The surface to be covered on single-stranded DNA-binding protein was made mostly of beta strands, with nonpolar side chains set among charged and polar ones. A 94-residue minibinder laid its first helix across this surface and paired its first strand with one of the target's.

Target sequence: MNITGRLTTDAQVRNVSNSKTVVNFSVVINDSYKNKAGERIEQTTYFDCAYWISPNVAKILKKGAVVELTGKVSARAWTGSDGQPHAGLNFNTSQIKLHGSGKKAETAKAPTGNSNDDEKDDLPF

Starting binder: SRLERQIIRELARLARQLARAKRYYQRKSGKRYDVIVPFDYDGTFDVTVRNSDGDVYEFNERADGDPYGDDREYLRAVIRRIRRFLRRIRRILQ

Folding the sequences together gives this model.
Amino acid sequence: MNITGRLTTDAQVRNVSNSKTVVNFSVVINDSYKNKAGERIEQTTYFDCAYWISPNVAKILKKGAVVELTGKVSARAWTGSDGQPHAGLNFNTSQIKLHGSGKKAETAKAPTGNSNDDEKDDLPF
Amino acid sequence: SRLERQIIRELARLARQLARAKRYYQRKSGKRYDVIVPFDYDGTFDVTVRNSDGDVYEFNERADGDPYGDDREYLRAVIRRIRRFLRRIRRILQ
Repeated sequence: MNITGRLTTDAQVRNVSNSKTVVNFSVVINDSYKNKAGERIEQTTYFDCAYWISPNVAKILKKGAVVELTGKVSARAWTGSDGQPHAGLNFNTSQIKLHGSGKKAETAKAPTGNSNDDEKDDLPF
Repeated sequence: SRLERQIIRELARLARQLARAKRYYQRKSGKRYDVIVPFDYDGTFDVTVRNSDGDVYEFNERADGDPYGDDREYLRAVIRRIRRFLRRIRRILQ
């Protein structure tokens, strides 16, 4: 899988064990397509990304940076600490291409959008 | 790629449908569920469902289609497998 999107926050480095670190970051993708009625539909998709190969990349992964990522996507559903259902996409990143350096960007609300209330065409299950 | 974008949209829809399903069954069973569905571009879905009692259910699903063939046919095969997968998850959550 290959995705191109914009960081919503600066990347964070976390130590998992003595010899293992992870770089965590959030990426947003804005998508636009036409439905059967010919209407333009805009859709925002957020990814919770992880990169395990090198912590040094975090130095260049700043809010607003445009990145092209290669890796594996997972759909995830869980219960938050508030007892409410949450949904999201995870991305296990194997390759990062930086297309633009981070500039100061307007504050995004992306990390809090995991529990969207959008009703879709299907039943709750 | 256009196909990858379409698959991502369907996976985002899947995640929301899973969250709705788990809320329904959480109210009926009193158990909390976490669901993780990795997707490989070859059409494989590996599924882990964990409940608050520590039970773990694992299975996989595979879309019947050629990821290197016709894009529309492959996308339809992926969507069809997602629908069957949702039905199977409902049974596990019960």

All structures and binding outcomes here came from computation, and none was measured.

We began with L11->A + V35->R. On the binder's first helix, L11 rested against target V73, while V35 on its strand shared a backbone hydrogen bond with target A77. Computed binding went down sharply, and no reliable complex emerged. Alanine may have left a hollow, or arginine may have disturbed the strand pairing.

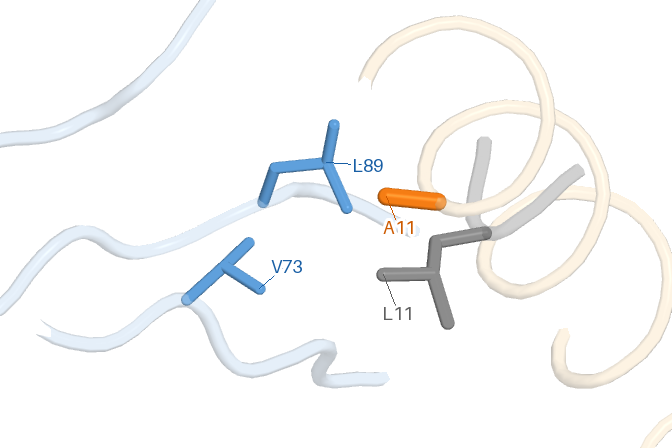
L11->A near target V73 and L89, with the old side chain gray, the new one orange and target residues blue. Throughout, dashed lines are the polar contacts of just the one model drawn; a bond that most other predictions lack is treated as absent in the text.

Again from the start came R9->I + A15->H. Binder R9 touched target Y33 and Q43 and formed a salt bridge with D31; binder A15 grazed target A75, R76, A77, A87 and G88. This design scored far below the start and could not be placed with confidence. Lost charge pairing and crowding by histidine were both plausible causes.

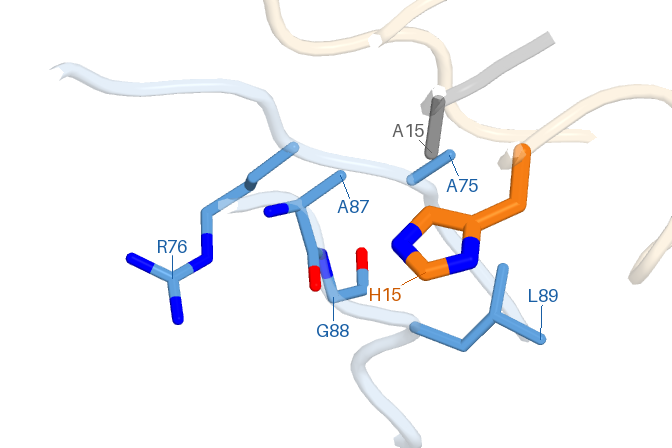
A15->H beside target A75, R76, A87, G88 and L89.

E10->A + R90->W changed a residue on each binder helix, neither in steady contact with the target. Computed binding went up, and this became the current lead. The new residues made no steady contact either, so the interface did not explain the gain, although alanine generally suits a helix.

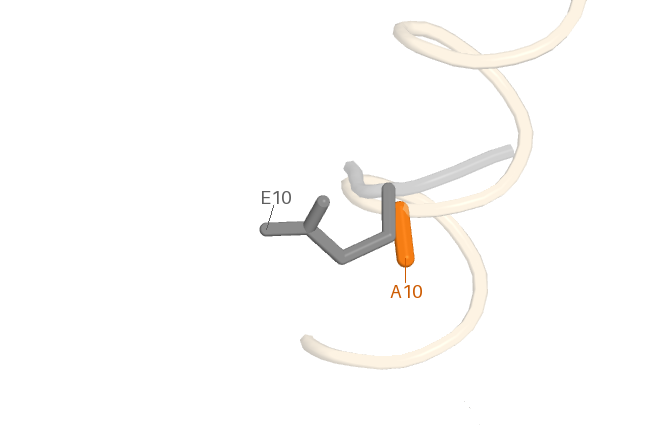
E10->A, with no target residue near enough to draw.

On that lead, R9->M + V35->E replaced the arginine lying against target Y33 and Q43 and the valine paired with target A77. The pair was strongly disfavored by the calculation, which found no dependable pose. Glutamate suits strands less well than valine and may have loosened the pairing, though losing arginine could also have mattered.

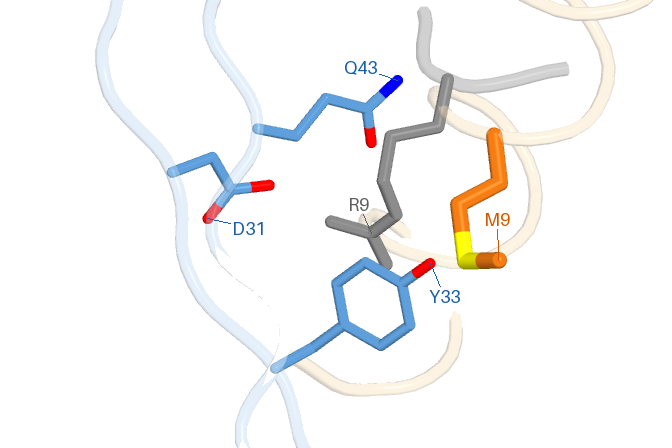
R9->M laid onto the earlier pose, with target D31, Y33 and Q43.

D64->G altered a binder loop residue that had no lasting target contact. The design scored below the current lead. Glycine made no contact either; its flexibility perhaps made the binder's fold less stable.

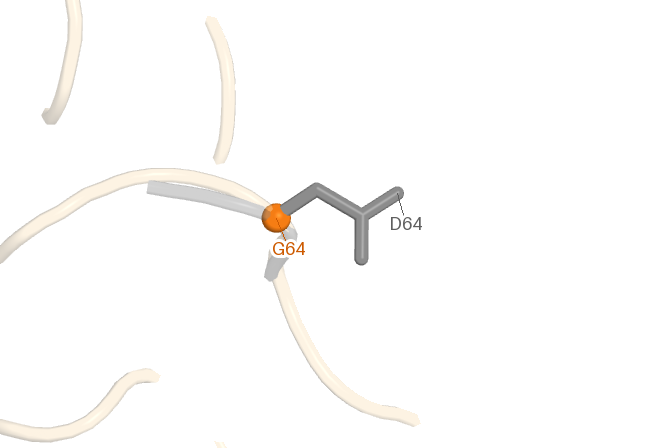
D64->G, with the old binder laid onto the new pose and no target residue in range.

Next was E4->K + R9->M. Binder E4 touched target M1 and N2 and hydrogen-bonded to the N2 backbone, while binder R9 met target Y33 and Q43. The mutations were predicted to weaken binding greatly, leaving no trustworthy pose. Lysine cannot accept a hydrogen bond as glutamate does, but every design lacking R9 had also fallen, so either change could have been responsible.

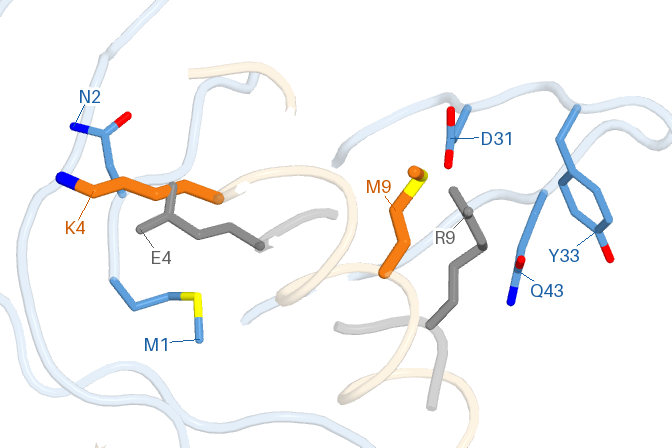
E4->K + R9->M on the earlier pose, with target M1, N2, D31, Y33 and Q43.

In A15->K + I36->E, the binder's alanine had sat against target G88 and its isoleucine against target R76. Computed binding went down steeply, and the binder's position became uncertain. An alanine facing a glycine suggests a close approach, with little room for lysine, though this design could not separate the two mutations.

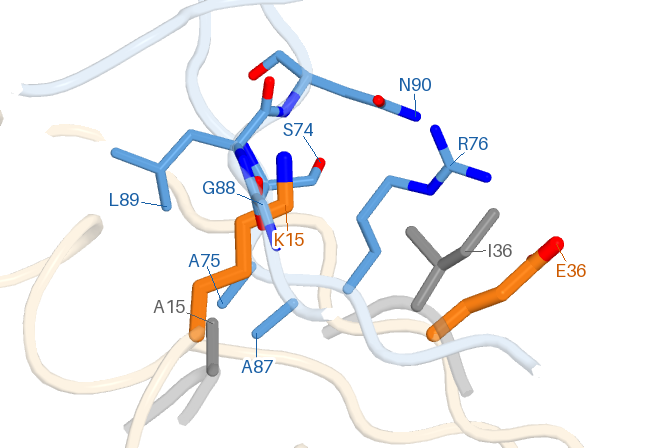
A15->K + I36->E on the earlier pose, with target residues including S74, R76 and G88.

A12->V + A15->W enlarged two binder alanines, the first just brushing target Q43 and L89, the second meeting target G88. This was computed to be highly unfavorable, with no convincing complex. Histidine, lysine and tryptophan at binder position 15 had now all accompanied large losses, consistent with a tight space, although none was tried alone.

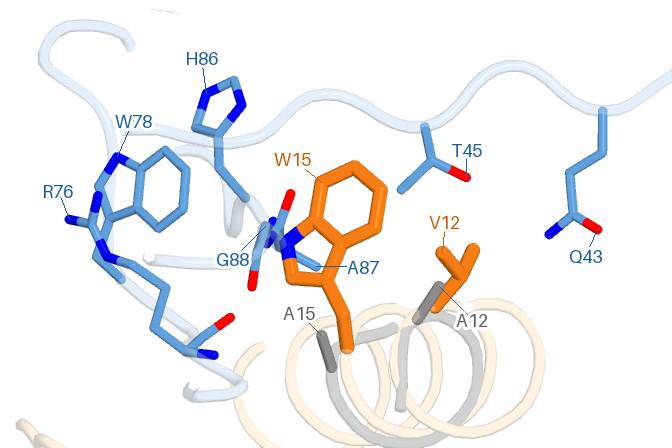
A12->V + A15->W on the earlier pose, with target residues including Q43, W78 and G88.

Then came E4->Q + Y41->W. Binder E4 engaged target M1 and N2, and Y41, in a binder loop, only skimmed target M1. The design scored far below the current lead. Glutamine kept the hydrogen bond to the target N2 backbone but lost the packing, and tryptophan leaned on target M1. The pose shifted: binder I8 reached target T45, binder L11 reached target M1 and L89, and binder F39 left M1. The added contacts apparently did not make up for the disturbed fit around that methionine.

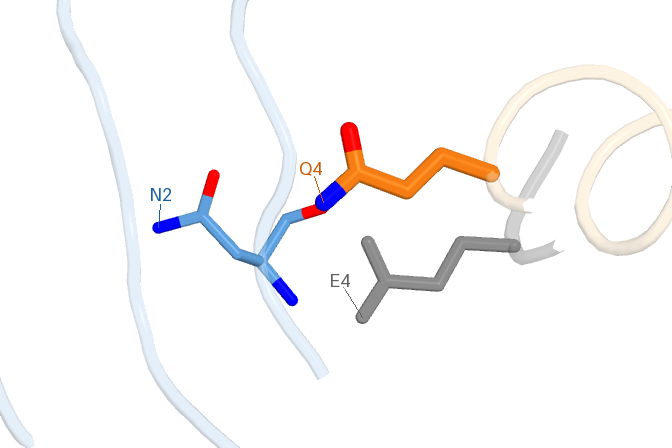
E4->Q beside target N2, with the old binder laid onto the new pose.

I8->Y + F39->I involved two nonpolar binder residues. I8 lay against target M1 and F47; F39 touched target M1 and V73 and paired with the V73 backbone. The calculation heavily disfavored the design and gave no reliable placement. Tyrosine may have been too bulky, or isoleucine too short to replace the ring.

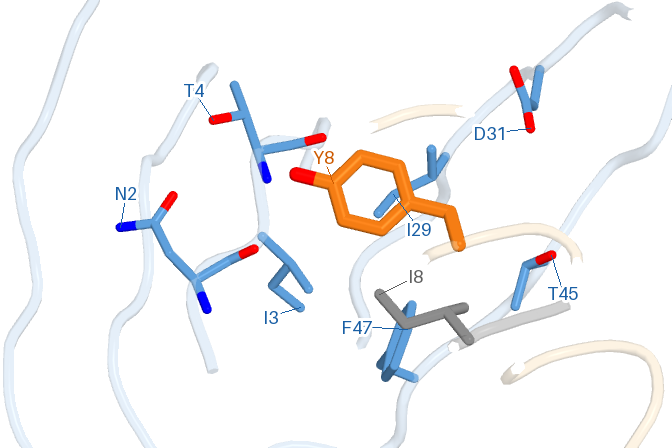
I8->Y on the earlier pose, with target residues including I3, T45 and F47.

V37->Y changed a binder strand residue that both touched target A75 and hydrogen-bonded to its backbone. By itself, it was predicted to weaken binding severely, and no settled pose remained. Tyrosine offers the same backbone groups, so the likely trouble was a ring too large for the space.

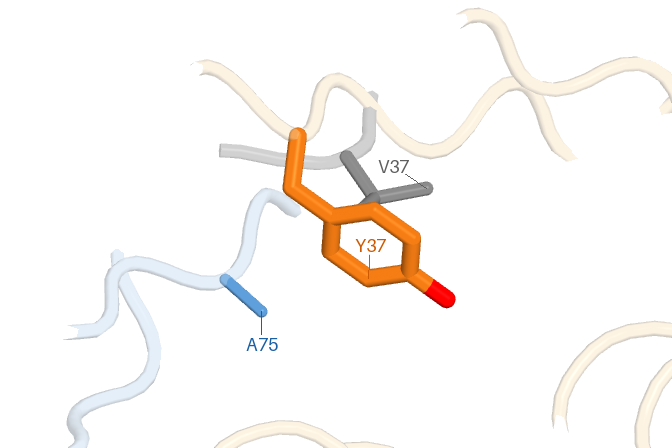
V37->Y next to target A75.

F85->L lay on the binder's second helix, where phenylalanine had no steady target contact. It scored above the current lead and was carried forward. Leucine also stayed off the target, but binder I36 and P38 gained contact with target S74, while binder F39 lost its packing against target V73. Repacking within the binder may have adjusted how its strand sat.

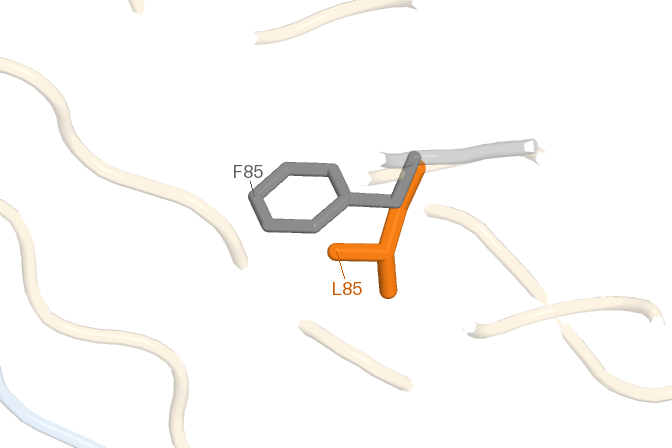
F85->L, with no target residue close enough to show.

V35->I added one carbon to the binder residue paired with target A77. Computed binding was essentially unchanged, and valine stayed. The backbone hydrogen bond persisted. Unlike arginine and glutamate, isoleucine shares valine's nonpolar, beta-branched character, which probably explained the tolerance.

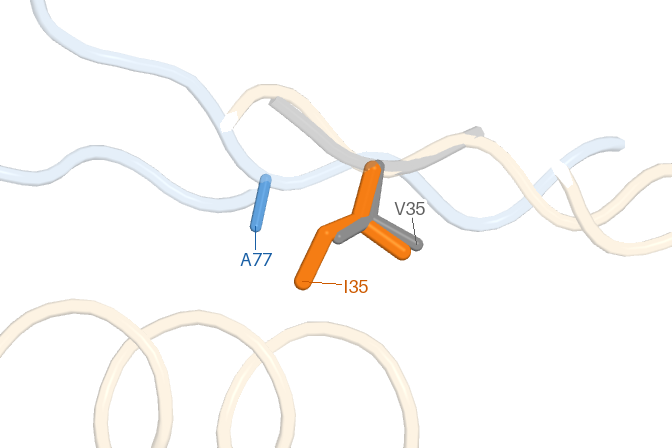
V35->I beside target A77, with the old binder laid onto the new pose.

Back on the first helix, L14->W + L18->Y replaced one leucine resting on target A75 and another just reaching target A77. Computed binding went down a long way. The rings contacted those same alanines, while binder R9 traded its contact with target Y33 for a salt bridge to target D31. These contacts did not readily explain so large a loss, though the extra bulk may have strained the fit.

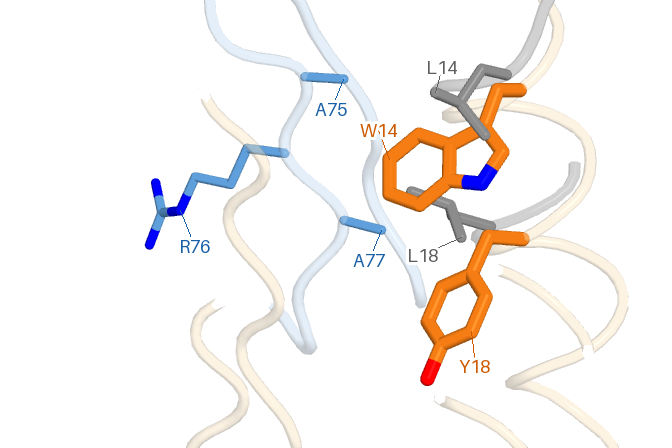
L14->W + L18->Y with target A75, R76 and A77.

I36->E then appeared alone, at a binder residue now touching target S74 and R76. It scored about level with the current lead and was not kept. Glutamate retained only the S74 contact. This tolerance pointed to lysine as the likelier cause of the loss with A15->K + I36->E.

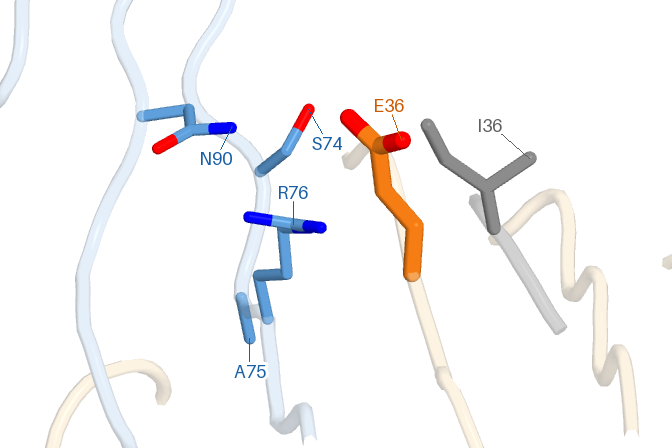
I36->E among target S74, A75, R76 and N90.

In K22->I + P38->Q, the binder's helical lysine had touched target W78 and hydrogen-bonded to T79, and its strand proline had met target S74. The pair was predicted to strengthen binding and became the current lead. Isoleucine nestled against target A77, W78 and P85, and glutamine reached target K72. Binder R32 gained a hydrogen bond to the target G80 backbone, while binder I36 left target S74. A nonpolar residue plausibly suited that nonpolar patch, and removing proline may have relaxed the strand; either could have contributed.

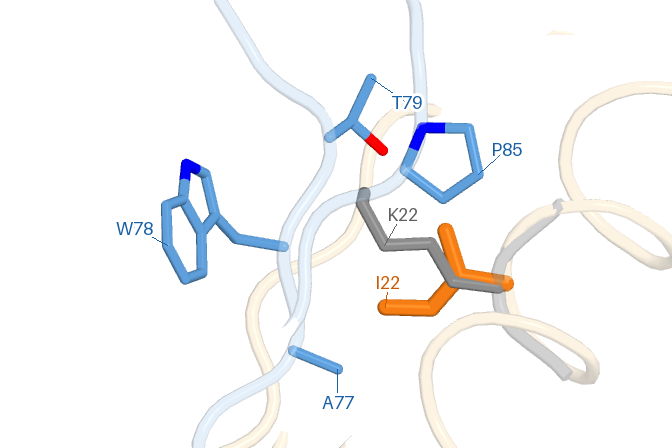
K22->I with target A77, W78, T79 and P85, the old binder laid onto the new pose.

Q6->R + A10->E followed. Binder Q6 had no regular target partner, and binder A10 only grazed target F125. Computed binding hardly moved, so the lead stood. Neither new residue held a contact; binder R5 lost its packing against target D31, and binder R13 and I82 let go of target F125. Restoring glutamate at little cost hinted that R90->W had mattered earlier, although that mutation was never isolated.

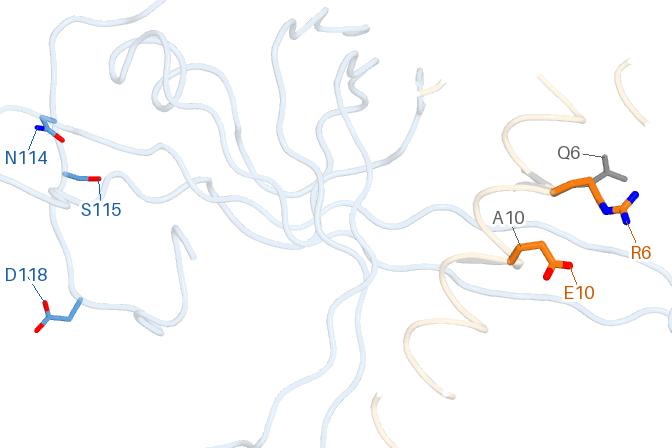
Q6->R + A10->E with target N114, S115 and D118.

L14->V + L18->Q revisited the binder leucines that met target A75 and, faintly, A77. The change was computed to be unfavorable. Both new residues touched target A75, glutamine also hydrogen-bonding to its backbone. Binder Q26 gained target T79, binder Q38 moved from target K72 to S74, and binder A12 and R13 lost target L89 and F125, respectively. Taken with the aromatic pair, this suggested that medium-sized nonpolar residues fitted best here.

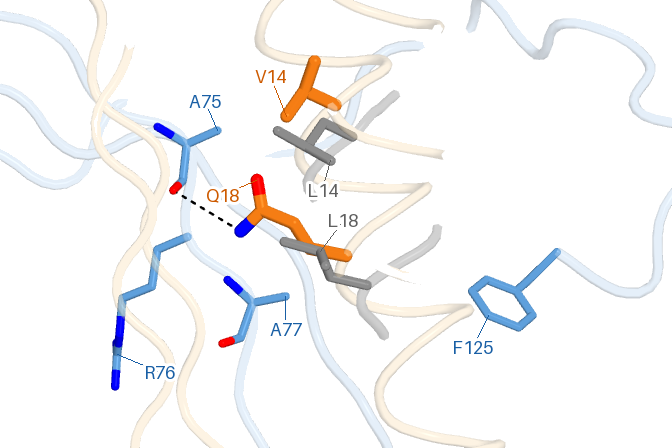
L14->V + L18->Q near target A75, R76, A77 and F125.

R5->M replaced a binder arginine that lay against target D31 and formed a salt bridge with it. The calculation showed no clear preference, and arginine remained. Methionine still touched D31, while binder R13 and R16 formed salt bridges with target D121. The original bridge was perhaps dispensable, or the new ones compensated.

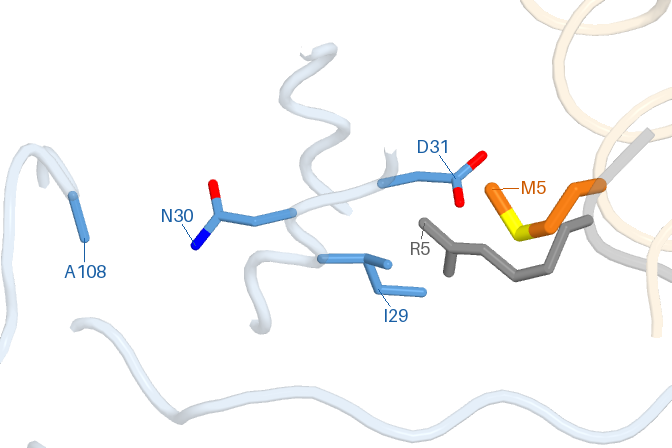
R5->M with target I29, N30, D31 and A108.

The best design overall carried E10->A + K22->I + P38->Q + F85->L + R90->W. Its computed binding stood far above the start's, with a confidently predicted interface.

Final binder: SRLERQIIRALARLARQLARAIRYYQRKSGKRYDVIVQFDYDGTFDVTVRNSDGDVYEFNERADGDPYGDDREYLRAVIRRIRRLLRRIWRILQ

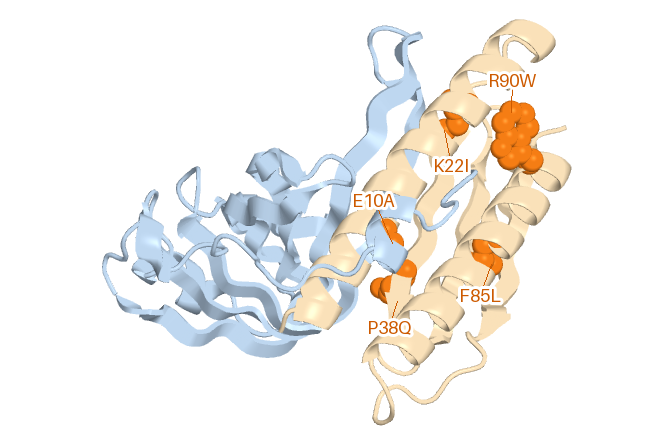
The whole final complex, with the target pale blue, the binder pale orange and side chains that differ from the start as orange spheres.

So what did this target want? The predictions favored a binder strand whose positions 33, 35, 37 and 39 paired with the backbone of target T79, A77, A75 and V73. Valine or isoleucine suited binder position 35, and valine was much preferred to tyrosine at 37, while 36 accepted glutamate. Binder D34 and D40 added salt bridges to target R76 and K72.

Alongside, the favored designs covered target M1, F47 and V73 with the binder's nonpolar I7, I8, L11 and F39. On the binder helix, the best kept glutamate at 4 for the target N2 backbone, arginine at 9 against target Y33 and Q43, alanines at 12 and 15, and leucines at 14 and 18. It also placed isoleucine at 22 against target W78 and P85, together with glutamine in place of proline at 38. Most of these preferences came from paired mutations, so they remained inferences.

The predictions argued against bulk at the binder's close approaches, especially 15 and 37, against charge at 35, and against glycine at loop position 64. Extra contacts alone did not ensure better computed binding, and some gains came from residues that made no steady contact with the target.